Substitutions in a minibinder against an acyl-homoserine-lactone synthase

The starting design is a 67-residue minibinder that meets its target with three helices and a short C-terminal tail. The target is an acyl-homoserine-lactone synthase from Azospirillum. Every structure and change in binding described here is computed, not measured.

Target: MSLGRSPLWMALMNHQISFLKQSNQIPPDLLRRLFEFRHEVFVQRLGWVPARGAEEVDYFDTLGPHYAVCQDQDGQVIAGARLLPMAGPSMLRDVFPALLGDRPCPQDEGTWEISRFALRPTRGDRTAHRRALLSLVGRMLDFAVDRGIHRLVAVSDTRLERLVADATGLPIHRLSSPQRIGTDWAVAGWTDVSTAARAALADRLRRDRARDDARTAA

Starting design: MSEKEKEALKQFDALDELIREFVRKGNQSDEERKEFAKFVQEYFKELEKKIGAKEFQEIMFRNYYAF

In silico complex, binder last:
Amino acid sequence: MSLGRSPLWMALMNHQISFLKQSNQIPPDLLRRLFEFRHEVFVQRLGWVPARGAEEVDYFDTLGPHYAVCQDQDGQVIAGARLLPMAGPSMLRDVFPALLGDRPCPQDEGTWEISRFALRPTRGDRTAHRRALLSLVGRMLDFAVDRGIHRLVAVSDTRLERLVADATGLPIHRLSSPQRIGTDWAVAGWTDVSTAARAALADRLRRDRARDDARTAA
Amino acid sequence: MSEKEKEALKQFDALDELIREFVRKGNQSDEERKEFAKFVQEYFKELEKKIGAKEFQEIMFRNYYAF
């Protein structure tokens, strides 16, 4: 039997597991769980998009995106994000062009877009929530540096933008002023990718893990 | 909602079913993904041409408004 990432390994680590893979490299059952997780967040909790079955899927999922995924010790998806190059179809260009303001839309090979960035609320465990966020962003920065990507762009509500900025320390530069969409404020922004940004985030994740270990030992 | 907008949503829903089937199968080559992307982009262009840029953006917004 091939165990790969076995339940025993996960139990021994007593930690979350994260990865970033292109859509065709993710087992179908796990991809289904990711789309069900997106349904829970974007359809059921937020009501942003209409329900169409139990999976939240759109056109951009047909383009061979990369997905960053974080799972808990039971294999449940607790965080996810989608990455696509800005040189192709994008949420900013094709869905939210008003958020560009007067700026041209990026379409160079070194700019990629994050979309469907979501975190499962973890009642009473803010440490696990923060770790999932840092791990997910860390996977995205590692991928971006290794691939020669210089800039990551996202459309986000301002609350998620603040959460990410506070947790990661990454400078986020807005393309235009936030615009009201229903009851939410949306904004498009970017952050520069560098080996320094990757190293700083890796250090933040190490400090977060070390703090947890000290608290558990006390 | 106008009759034109209702017809446009119906056409968008038909495309959405094709998109979901494509993702469900999941075994496409790079060439098949490129061909499907071209088909969807032309479908969007024709829909936008029929209903106008503002109305098309509202449909995209309503159906894909998740960040």

The binder's first two helices lie against target Y59 and T62, while its D13 and D16 form salt bridges with target R52. The third helix reaches target V95 and F96, and the tail rests among target W48, F96 and R116. Each mutant is made from the parent, meaning the best design so far, and compared with it. Substitutions are always in the binder.

F61I changes a third-helix phenylalanine that touches target F96 and I181. The predicted effect on binding is a gain. Isoleucine keeps only the F96 contact. Nearby, binder M60 settles against target V95 and binder Y65 against target D184, while binder Y64 lets go of target Y59. The smaller side chain may let the helix seat better. This mutant becomes the parent.

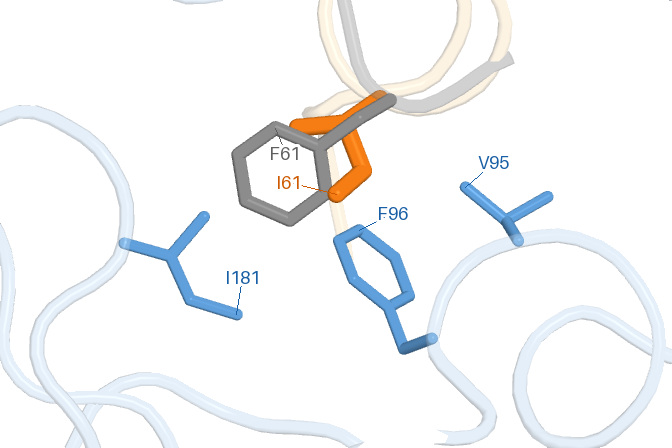
F61I beside target V95, F96 and I181, with the old side chain gray, the new one orange and target residues blue. Dashes in these pictures mark polar contacts in a single prediction; only those that persist from model to model count as bonds in the text.

Y65G and F67M alter two tail residues that lie against target W48 and F96. The tyrosine also hydrogen-bonds to target I181 and D184, and the phenylalanine meets target V155, S156, D157 and A186. The pair is predicted to stabilize the complex. Methionine fills the same pocket, though the backbone hydrogen bond to target R116 goes, and glycine makes little contact. Binder Y64 now bonds to that arginine through its backbone and regains target Y59. A slimmer, more flexible tail may fit better, but neither substitution can be credited alone. Both are carried forward.

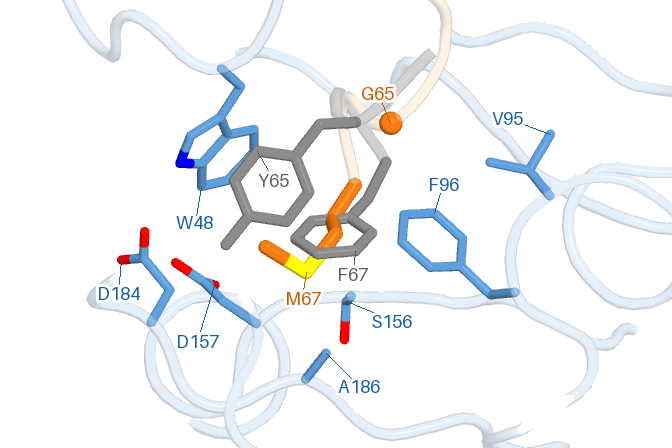
Y65G and F67M among target W48, F96, D157 and D184.

M60L and M67P replace one methionine touching target D94 and V95 and another in the tail's pocket. Binding is predicted to be unchanged. Leucine only grazes its neighbors. Proline loses target D157 and A186 but gains I181 and a backbone bond to R116, so the changes may offset each other. The parent stays.

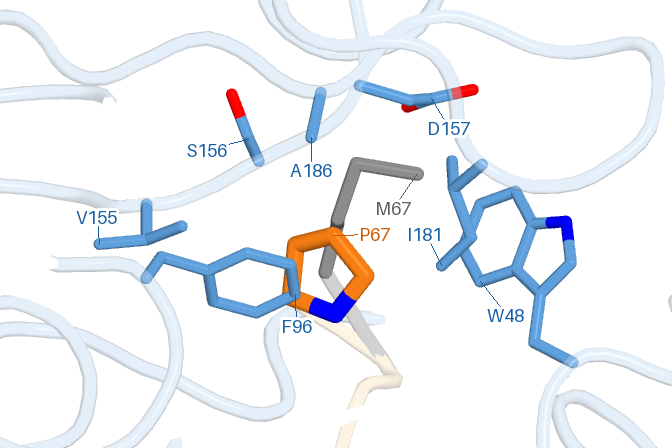
M67P with target W48, F96, V155 and I181.

D16M replaces an aspartate paired with target R52, and M67G replaces the pocket methionine. In the model, this mutant looks like a worse binder than the parent. Binder M16 still touches the arginine but cannot form a salt bridge, and glycine offers only a backbone bond to target R116. The emptied pocket, the lost charge pair or both could be responsible. Neither substitution is kept.

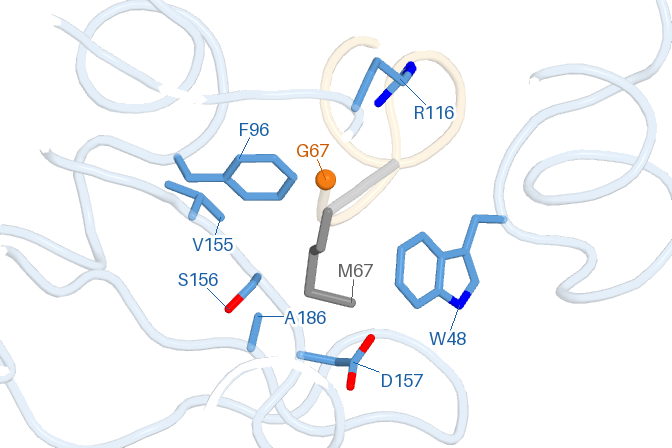
M67G with target W48, F96, R116 and V155.

M60I changes the methionine lying on target D94 and V95. It appears neutral in the prediction and is set aside. Isoleucine retains only the valine contact, and binder I61 loses target F96, suggesting some slack in the packing here.

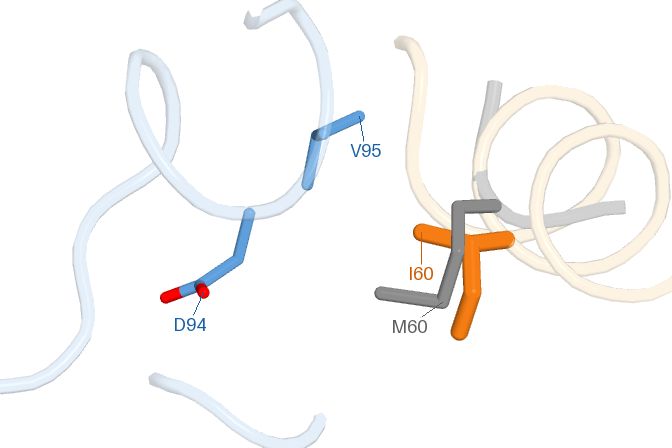
M60I beside target D94 and V95.

M67W puts a large ring where methionine sits between target W48, F96 and the V155 to D157 strand. The computed call is no change, so the parent stands. Tryptophan keeps the pocket contacts and adds hydrogen bonds to target R116, F117 and D157, while binder A66 loses its packing against target R116. The richer contacts do not explain the flat result.

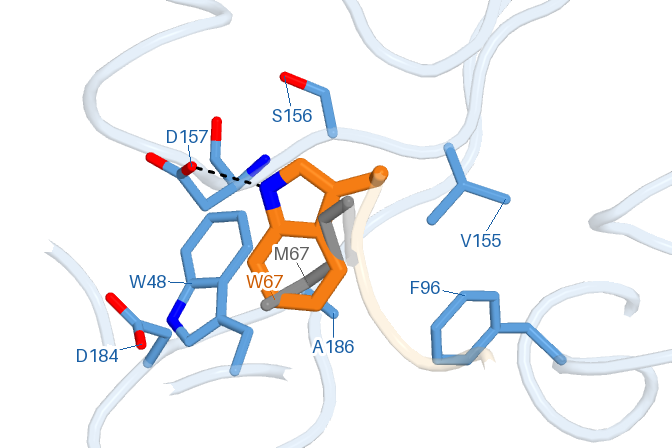
M67W among target W48, F96, D157 and D184.

D13W and M67V replace a salt-bridge partner of target R52 and the pocket methionine. The pair is predicted to leave the complex about as stable as before, and is not kept. Tryptophan leans on the arginine, which also loses its hydrogen bond from binder N63, and valine holds most of the pocket. A modest nonpolar side chain seems sufficient at position 67.

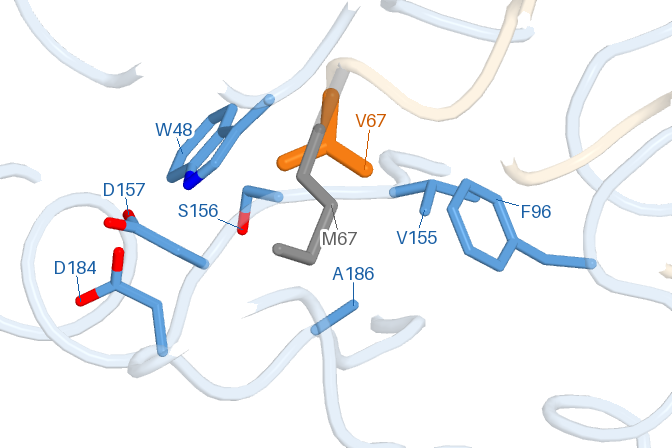
M67V with target W48, F96, V155 and S156.

N63D gives a negative charge to a residue that hydrogen-bonds to target R52. Predicted binding is unchanged, and asparagine stays. Aspartate forms a salt bridge instead, while binder R20 loses its bond to the backbone of target V57. With two binder aspartates already beside the arginine, another may add little.

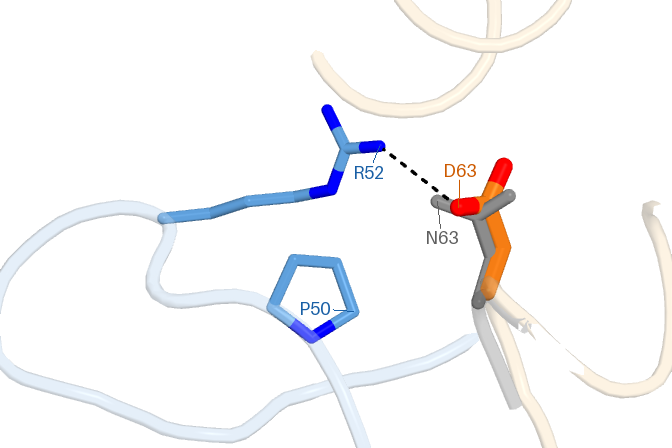
N63D near target P50 and R52.

Q41N shortens a second-helix glutamine that only brushes target Y59, P89 and D94. The modelled mutant looks like neither a better nor a worse binder than the parent, which is retained. Asparagine makes no lasting contact, and there was probably little to lose.

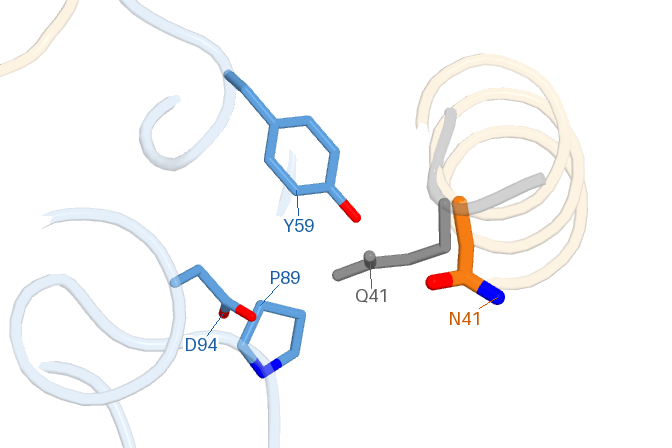
Q41N with target Y59, P89 and D94.

F22W and F44L change phenylalanines resting on target T62 and Y59, respectively. In the prediction, the pair appears to compromise binding, and it is dropped. Tryptophan still meets the threonine, but leucine falls out of contact with the target. Lost aromatic packing at position 44 is a plausible cause, although the extra bulk at 22 cannot be excluded.

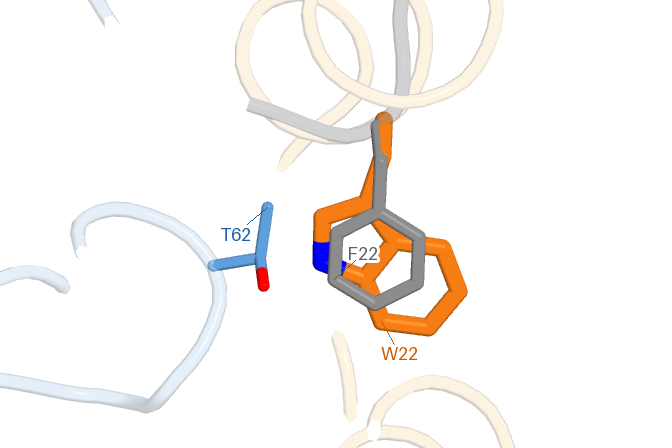
F22W beside target T62.

A66Y enlarges a tail alanine nestled among target F42, W48, V49 and R116. The predicted verdict is no change. Tyrosine trades target W48 and V49 for V43, L46 and E56, keeping the backbone bond to R116, while binder M67 also loses target W48. The new contacts may simply replace the old. Alanine remains.

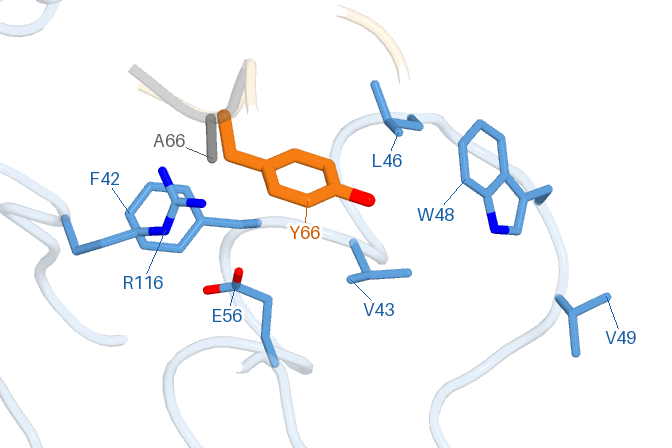
A66Y among target F42, V43, L46, W48, E56 and R116.

Q57R changes a third-helix glutamine that touches target P97 and hydrogen-bonds to the backbone of target V95. It is expected to leave the stability of the complex unchanged, and is not adopted. Arginine keeps the proline contact and bonds to the backbone of target D94 instead, apparently an even exchange.

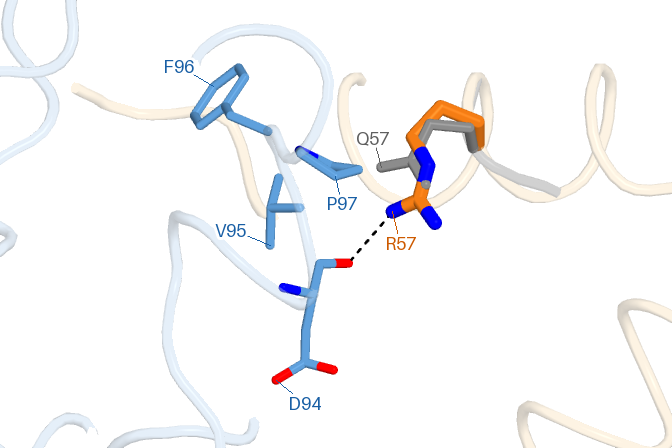
Q57R beside target D94, V95 and P97.

F22L and M67R replace the ring on target T62 and the pocket methionine. Computed binding is about the same, so the parent holds. Leucine scarcely reaches the threonine. Arginine lies along target W48 and F96 and forms a salt bridge with target D184. Its long hydrocarbon stem may stand in for methionine while its charged tip finds a partner.

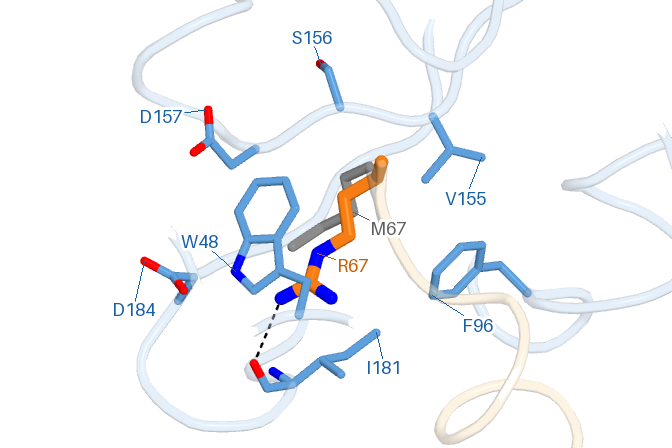
M67R with target W48, F96, I181 and D184.

G65R and M67G change the glycine that skims target W48, V49, V95 and F96, along with the pocket methionine. As modelled, this mutant looks like a weaker binder than the parent and is discarded. Arginine contacts target W48, F96 and I181 and pairs with D184, but glycine leaves the pocket nearly empty, and binder A66 loses packing against target V49 and R116. Both mutants carrying M67G fare worse, which suggests that the pocket needs a side chain, though neither isolates that substitution.

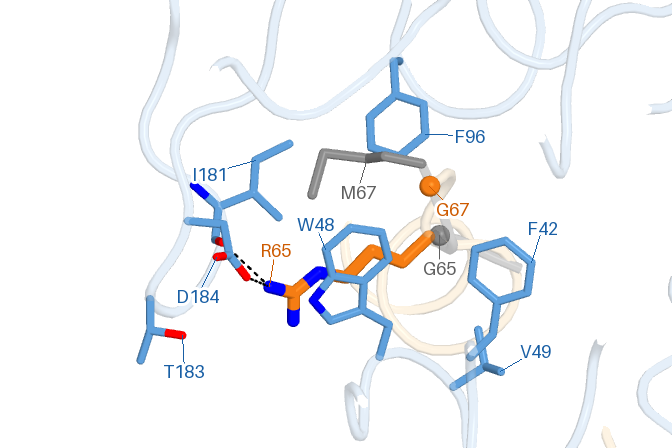
G65R and M67G with target W48, F96, I181 and D184.

F22R and A66T alter the ring on target T62 and the alanine beside target F42, W48, V49 and R116. The pair appears neutral in the model and is not kept. Arginine makes only glancing contact, while threonine preserves alanine's neighbors and hydrogen-bonds to target R116. Position 22 has now given up its ring twice without a net penalty, hinting that its packing matters little.

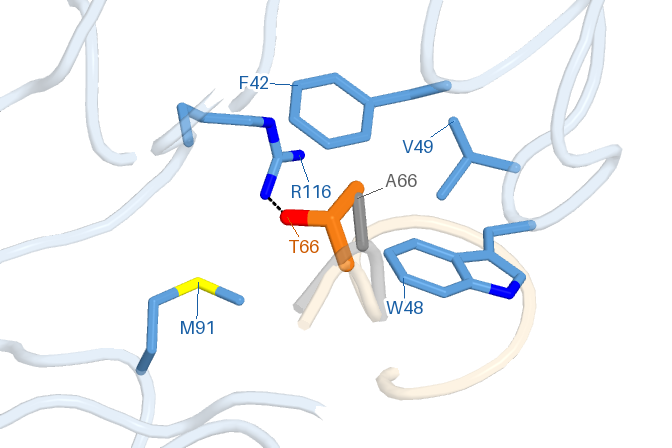
A66T among target F42, W48, V49 and R116.

F12M and Q41N change two peripheral residues, the first brushing target R52 and the second target Y59, P89 and D94. The predicted call is no change, and the parent stays. Neither new side chain holds a contact. Binder R20 and N63 lose hydrogen bonds to target V57 and R52, respectively, so those bonds seem dispensable.

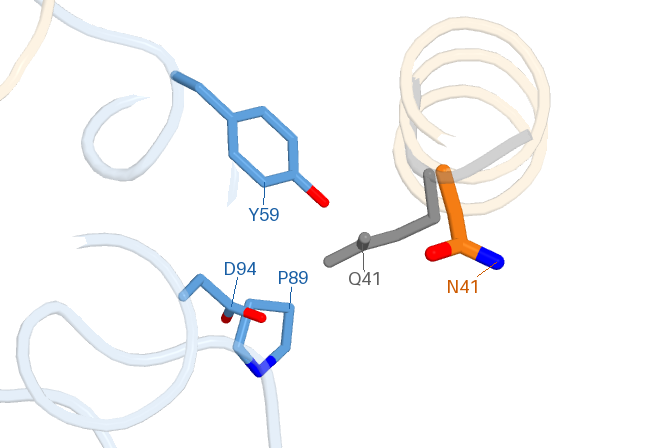
Q41N near target Y59, P89 and D94.

The best design carries F61I, Y65G and F67M. It is predicted to bind far better than the starting design, and its interface is modelled with confidence.

Final design: MSEKEKEALKQFDALDELIREFVRKGNQSDEERKEFAKFVQEYFKELEKKIGAKEFQEIMIRNYGAM

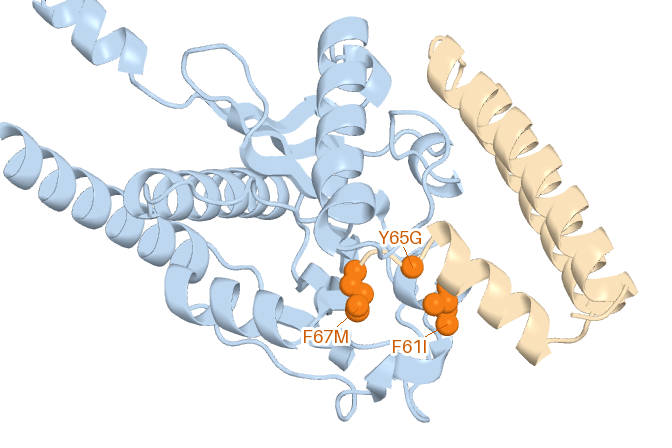
The final complex, with the target pale blue, the binder pale orange and the side chains that differ from the start as orange spheres.

The predictions favor a binder whose first two helices cover target Y59 and T62 with nonpolar side chains, here I19, V23, F36, V40 and F44, with acidic residues such as D16 facing target R52. On the third helix, they prefer isoleucine to phenylalanine at position 61, beside target V95 and F96, while binder Y64 spans target Y59 and V95. In the tail, they favor glycine at 65 together with methionine at 67 over the original aromatic pair, and alanine suffices at 66, where the backbone bonds to target R116.

Position 67 appears to need a side chain that can lie against target W48, F96 and V155, although many shapes serve. The changes to avoid are glycine at 67 and, less certainly, loss of the charge at 16, loss of the ring at 44 or tryptophan at 22, all seen only in double mutants. Extra bulk at 66 or 67 and an additional salt bridge to target R52 bring no predicted benefit.